# Nanobody mutations at a helical surface of a phage tail assembly protein

The binder covers a largely helical surface of a phage tail assembly protein from Enterobacterales. Hydrophobic side chains make up much of this patch, which also takes in an acidic loop and a loop containing a proline.

Target sequence: MSEKNVITLTIGGTDVQFAPTLQAYNKCLNESARDEDIVGAVATYLKRIVVPESRDALARLLLMPGLGAQVAKKINELYAPTVEIEVKA

Starting nanobody (VHH) sequence: QWQLVESGGGLVQAGGSLRLSCTASGFTVSKRATGWYRQTAGNEREWVAFIFSKGSTSYADSVEGRFTISRDNAKNTVYLQMNSLKPEDTAVYYCAAIKVERFNFDVYDYWGQGTPVTVSS

Numbering is sequential along each chain and follows no antibody scheme. Residues belong to the binder unless labelled as the target's. Initially, CDR3 lies against the helices, with Phe105 among target Tyr25, Cys28, Val42, Ala72 and Lys73. CDR2 and framework Trp47 cover target Asp37, Val39 and Leu63 through Pro65. All structures and binding changes here are computational predictions, unconfirmed by measurement.

## Round 1: F52Y+V107Y

The F52Y+V107Y variant is predicted to bind better than the starting design and becomes the running best. Tyr52 in CDR2 rests against target Val39, as phenylalanine does. In CDR3, Val107 meets only target Ala69, whereas Tyr107 also reaches target Gly66 and Gln70. The ring's wider coverage may help, although neither mutation is tested alone.

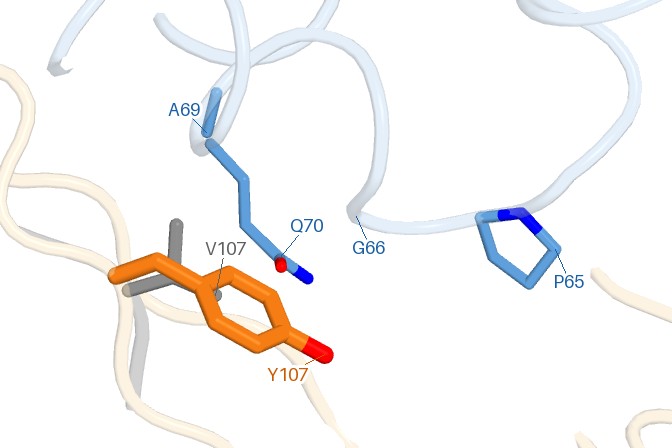
V107Y beside target Pro65, Gly66, Ala69 and Gln70, with the old side chain gray, the new one orange and target residues blue. Here and below, any dashes link polar atoms that lie close in one sampled model; the text follows the consensus of the predictions, so the two can differ.

## Round 2: S53A+I98L+F103Y

Against the target, the S53A+I98L+F103Y variant performs better than the running best in prediction, and replaces it. Ala53 stays against target Asp37 but loses serine's hydrogen bond. Leu98 retains contact with target Pro65, while Tyr103 still meets target Leu29 and bonds through its backbone to target Tyr25. These contacts do not explain the gain.

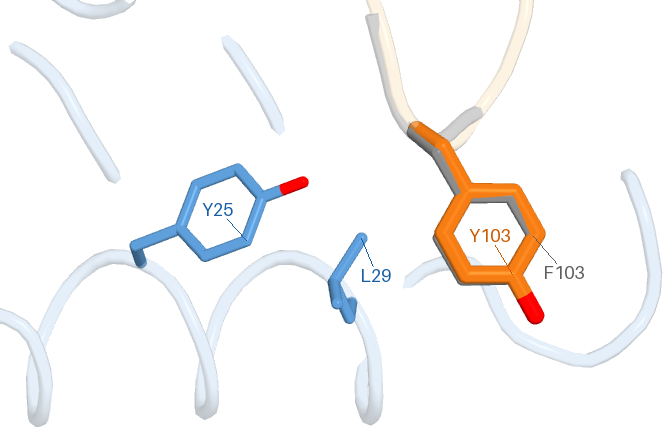
F103Y beside target Tyr25 and Leu29.

## Round 3: D109Y

D109Y improves predicted binding and is carried forward. Asp109 in CDR3 has no lasting contact, whereas Tyr109 hydrogen-bonds to the backbone of target Pro65. Tyr37 also meets that proline, and Leu98 shifts from it to target Val39 and Gly66. Tyrosine's longer reach and hydroxyl donor plausibly suit an exposed backbone carbonyl better than aspartate does.

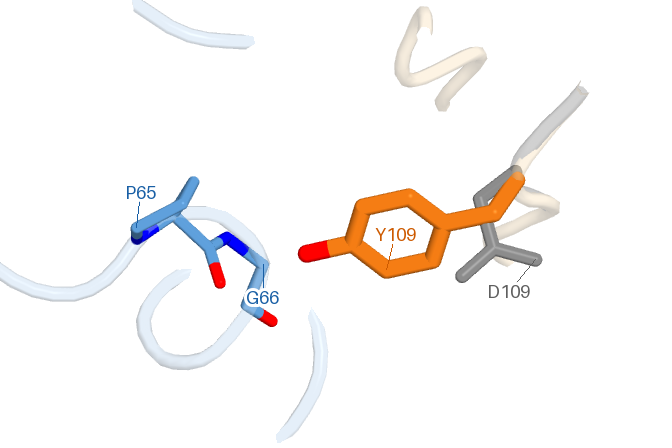
D109Y beside target Pro65 and Gly66.

## Round 4: A33D+Y52F

A33D+Y52F is expected to leave the binder binding less tightly, and is dropped. Asp33 in CDR1 keeps alanine's contact with target Val39, placing a charge against a hydrocarbon side chain at a likely cost. Residue 52 moves from that valine to target Leu63 and Pro65, while Tyr37, Trp47 and Leu98 lose contacts nearby. Either mutation could be responsible.

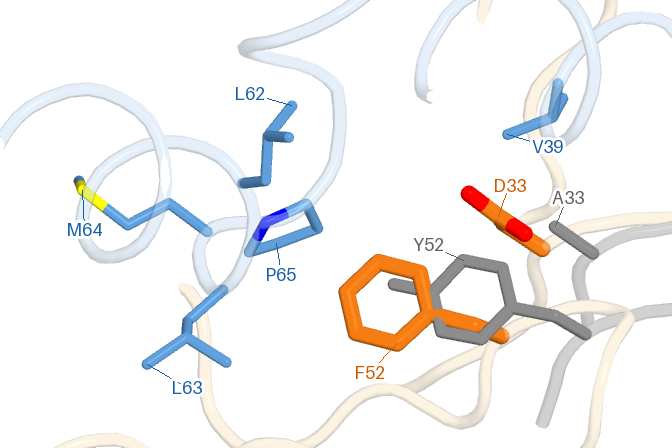
Y52F and A33D with target Val39, Leu63 and Pro65.

## Round 5: S56T+E101M+N104T

With S56T+E101M+N104T in place, the binder is predicted to bind about as before, so the running best stands. Residue 56 makes no stable contact in either form, Met101 loses a glancing contact with target Ile38, and Thr104 grazes target Lys73 and Asn76 as asparagine does. Lys31 gains contact with target Glu36, but the mutated positions appear peripheral.

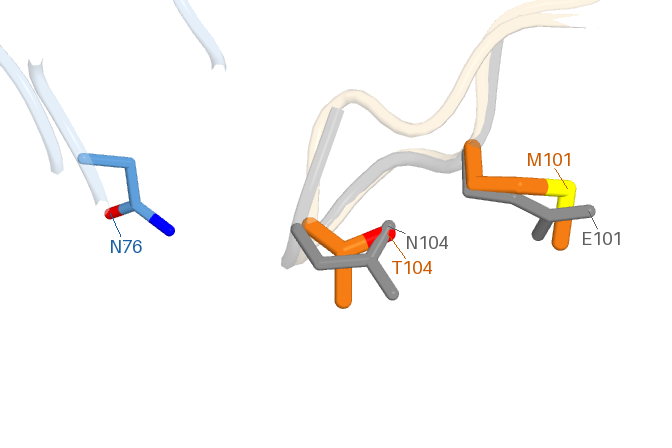
N104T and E101M, shown with target Asn76.

## Round 6: A53S+L98I+Y107V

When A53S+L98I+Y107V is introduced into the running best, predicted binding declines, and these reversions are discarded. Ser53 regains its hydrogen bond to target Asp37, Ile98 trades target Val39 for Pro65, and Val107 keeps contact with target Ala69 and Gln70. Poorer hydrophobic fit may outweigh the restored bond.

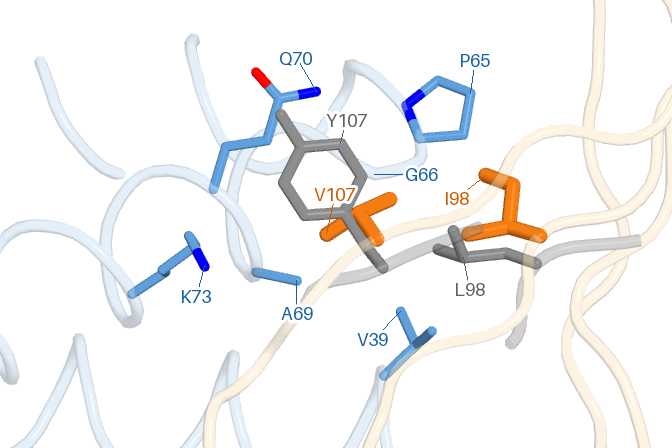
Y107V and L98I with target Val39, Pro65, Ala69 and Gln70.

## Round 7: R32G+E101M+N104T

The R32G+E101M+N104T variant is computed to bind better and becomes the running best. Gly32 in CDR1 gives up arginine's hydrogen bond to the backbone of target Glu36. Lys31 now lies against that glutamate, and Phe105 reaches target Tyr45. Met101 and Thr104 remain marginal. Their neutral showing alongside S56T in round 5 points toward R32G, perhaps through a resettled loop, without strictly isolating it.

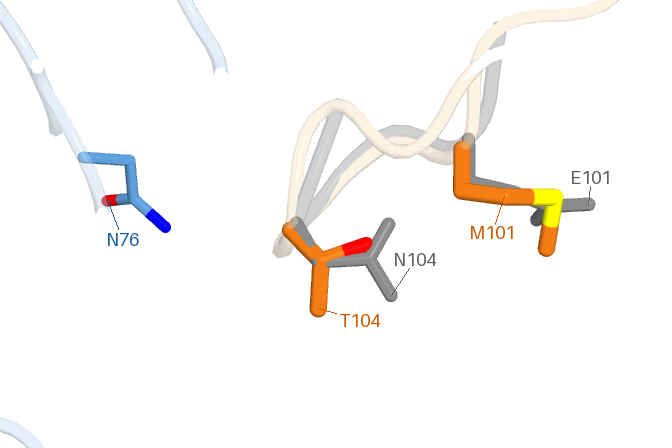
N104T and E101M, shown with target Asn76.

## Round 8: K31N+R102S+F105Y

The K31N+R102S+F105Y variant performs far worse than the running best in prediction and is set aside. Asn31 replaces a salt bridge to target Glu36 with a hydrogen bond. The short Ser102 loses arginine's hydrogen bonds to target Leu29 and Ser32, along with most of its packing. Both Tyr105 and the Tyr103 backbone lose target Tyr25. Several anchors weaken together, so the cost may be shared.

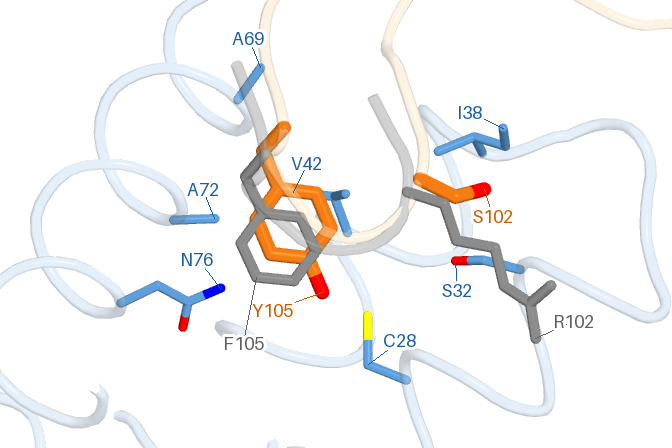
F105Y and R102S with target Cys28, Ser32, Ile38 and Val42.

## Round 9: S58V+V100Y+Y103M

S58V+V100Y+Y103M severely impairs predicted binding and is not kept. No reliable bound arrangement emerges, leaving the new contacts unknown. Valine lacks the hydroxyl with which Ser58 can bond to the backbone of target Leu63. Tyrosine may crowd the space Val100 fills between target Ile38 and Ala69, and Met103 removes the ring beside target Leu29.

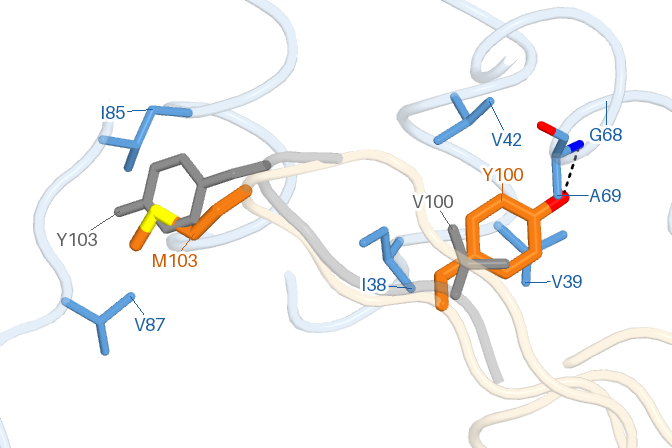
V100Y and Y103M with target Ile38, Val39, Val42 and Ala69.

## Round 10: Y103R+F105M+D106G

Y103R+F105M+D106G is expected to leave the binder binding far less tightly, and is rejected. The variant cannot be placed with confidence, so any explanation rests on the old contacts. It removes the ring beside target Leu29, the ring seated between the helices, and the salt bridge from Asp106 to target Lys73.

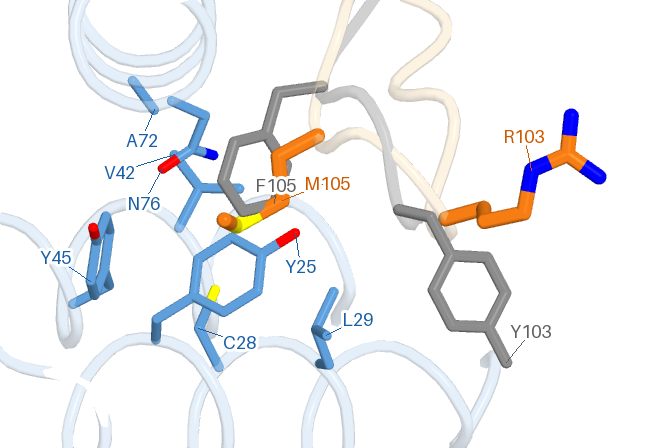
F105M and Y103R with target Tyr25, Leu29, Val42 and Tyr45.

## Round 11: K54R

Once K54R is made, modelled binding stays about the same, and the running best keeps lysine. Lys54 in CDR2 only brushes target Asp35 and Asp37, while arginine forms salt bridges with both. Arg102, however, loses its hydrogen bond to target Ser32. That loss, or the cost of stripping water from the charges, may cancel the benefit.

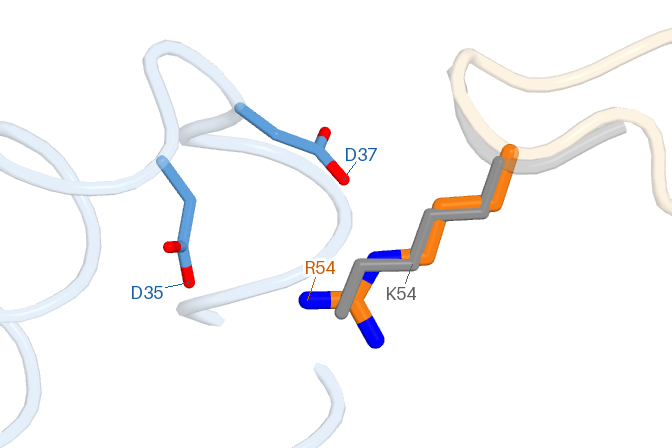
K54R beside target Asp35 and Asp37.

## Round 12: F50K+L98Q

When F50K+L98Q is introduced, predicted binding declines sharply, and the pair is dropped. In the running best, Phe50 covers target Pro65 and Leu98 covers target Val39 and Gly66. The variant has no dependable pose, but charged lysine and polar glutamine are probably poor partners for this nonpolar patch.

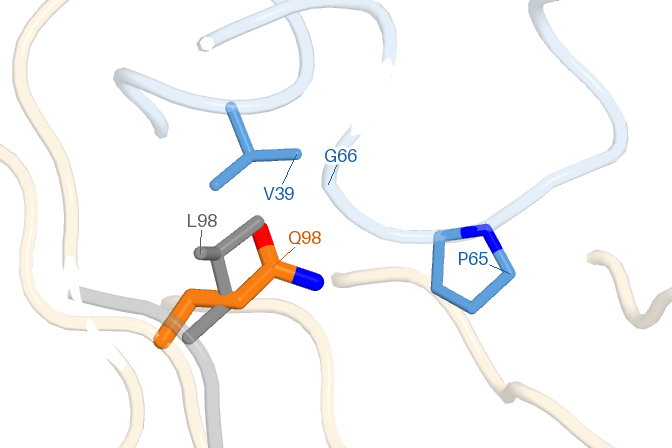
L98Q, with the variant laid onto the earlier design's pose, beside target Val39, Pro65 and Gly66.

## Round 13: K31Y+T104N+F105Y

The K31Y+T104N+F105Y variant is predicted to bind far worse and is discarded. Tyr31 still touches target Glu36 but cannot form the salt bridge, and residue 104 remains marginal. Tyr105 keeps all of phenylalanine's neighbours, yet brings a hydroxyl into a mostly hydrophobic pocket. Burying that group, losing the charge pair, or both could explain the drop.

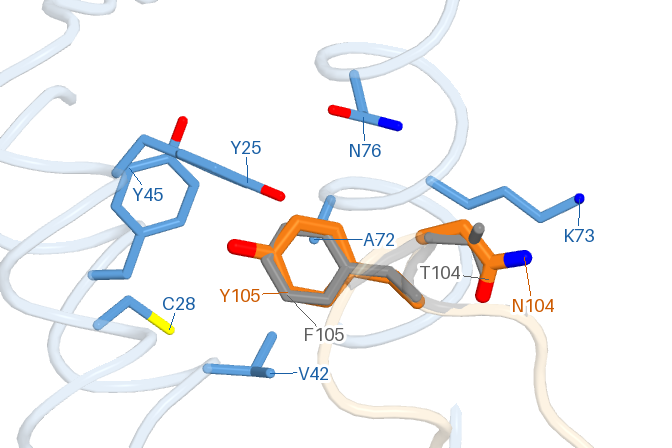
F105Y and T104N with target Tyr25, Cys28, Val42 and Asn76.

## Round 14: F50Y

The F50Y variant is computed to perform worse than the running best, so Phe50 stays. Either ring meets target Pro65, but with tyrosine, Trp47 loses that proline, Tyr109 loses its hydrogen bond to it, and Val100 leaves target Ala69. A single added hydroxyl appears to disturb the surrounding fit.

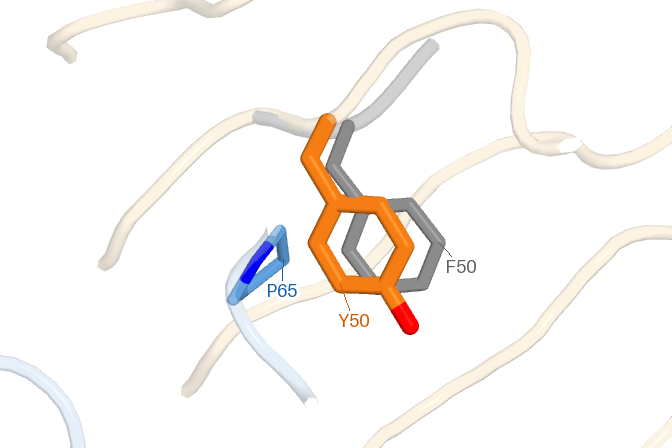
F50Y beside target Pro65.

## Round 15: V100I+F105H+Y107A

V100I+F105H+Y107A greatly impairs predicted binding and is not carried forward. The modelled complex is too uncertain to assign contacts. Isoleucine adds bulk where Val100 meets target Ile38 and Ala69, histidine makes the pocket ring smaller and more polar, and alanine removes the ring covering target Ala69, Gln70 and Lys73. Any of these could contribute.

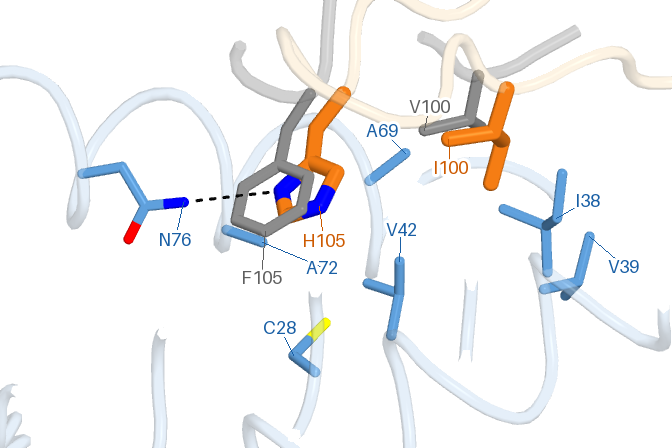
F105H and V100I with target Cys28, Ile38, Val42 and Ala69.

## Round 16: M101G+T104N+Y107V

M101G+T104N+Y107V is expected to loosen binding, leaving the running best unchanged. Gly101 gains only a faint contact with target Ile38, and residue 104 still skims target Lys73 and Asn76. Val107 retains target Ala69 and Gln70 but no longer reaches Lys73. Reduced coverage may matter, as may glycine's added flexibility in CDR3.

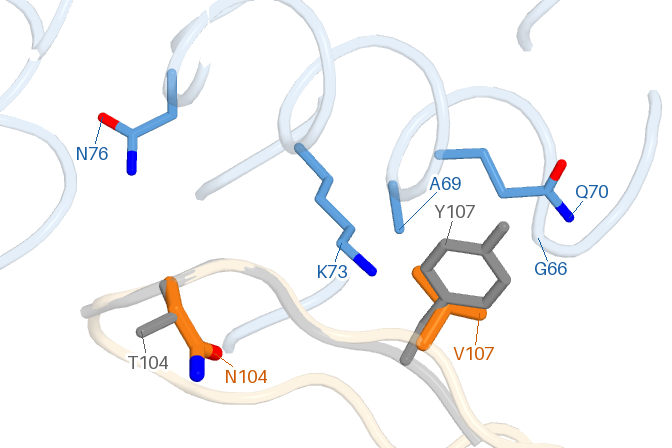
Y107V and T104N with target Ala69, Gln70, Lys73 and Asn76.

## Round 17: K31R+F105L

With K31R+F105L in place, the binder is predicted to bind far more loosely, and the variant is rejected. Arg31 preserves the salt bridge to target Glu36, though not the packing. Leu105 holds only target Ala72 and Lys73, and Tyr103 loses its backbone bond to target Tyr25. An underfilled pocket is a plausible cause, although F105L is not isolated.

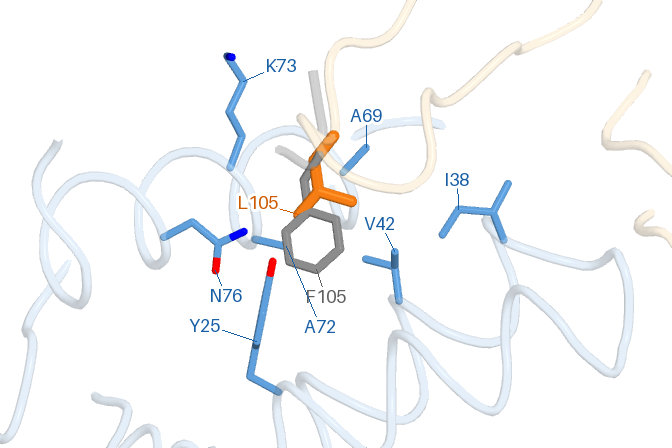
F105L with target Tyr25, Val42, Ala72 and Lys73.

## Round 18: A53H+K54Y+Y109F

When A53H+K54Y+Y109F is introduced, predicted binding declines steeply, and the mutations are dropped. Residue 53 moves from target Asp37 to Gly40, and Tyr54 finds no stable partner. Phe109 touches target Gly66 but lacks the hydroxyl to bond with target Pro65. Lys99 replaces Lys31 at target Glu36, Trp2 meets target Asp37, and Tyr52 leaves target Val39, suggesting that the whole binder shifts.

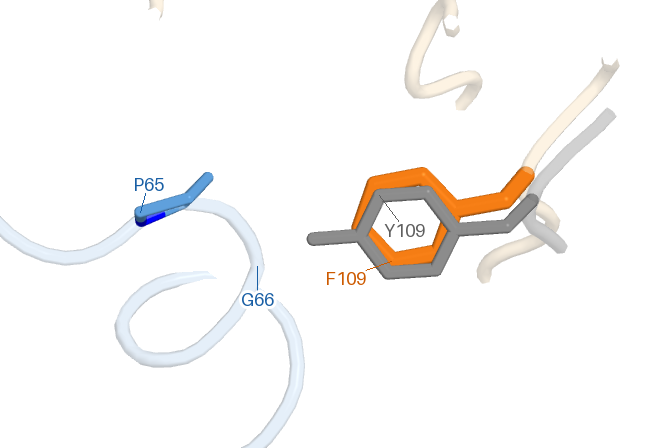
Y109F beside target Pro65 and Gly66.

## The final design

The overall best is the round 7 design, carrying R32G+F52Y+S53A+I98L+E101M+F103Y+N104T+V107Y+D109Y. It is predicted to bind far better than the start, with moderate confidence in the modelled interface.

Final sequence: QWQLVESGGGLVQAGGSLRLSCTASGFTVSKGATGWYRQTAGNEREWVAFIYAKGSTSYADSVEGRFTISRDNAKNTVYLQMNSLKPEDTAVYYCAALKVMRYTFDYYYYWGQGTPVTVSS

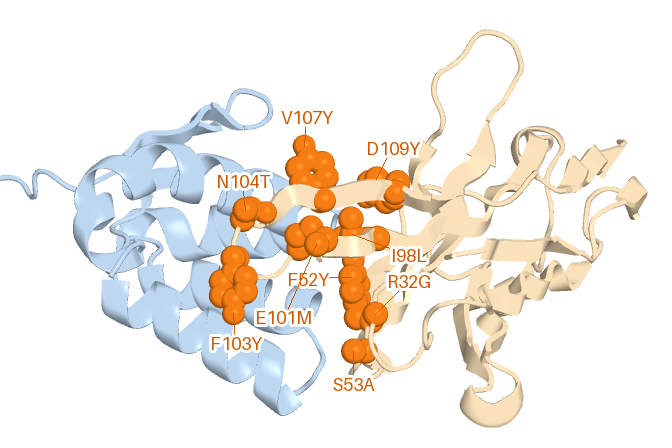
The whole final complex, with the target pale blue, the binder pale orange and side chains that differ from the start as orange spheres.

## What this target wants from a binder

On the helices, the predictions favor a CDR3 built around Phe105, in the pocket lined by target Tyr25, Cys28, Val42, Tyr45 and Ala72. Every replacement tried there fares far worse, though always alongside other mutations. Around it, the favored design has a compact Val100, a long hydrogen-bonding Arg102, an acidic Asp106 facing target Lys73, and tyrosines at 103 and 107.

Near target Val39 and Pro65, the predictions favor hydrophobic packing from Ala33, Trp47, Phe50, Tyr52 and Leu98, with Ser58 and Tyr109 bonding to the target backbone. Tyr109 is the one gain traced to a single mutation. At the acidic loop, Lys31 supplies a positive partner for target Glu36, beside a flexible Gly32.

The predictions argue against a hydroxyl on Phe50, charged or polar replacements at 33, 50 and 98, and smaller side chains at 102, 105 and 107. Extra salt bridges at the rim, as at position 54, bring no predicted gain by themselves.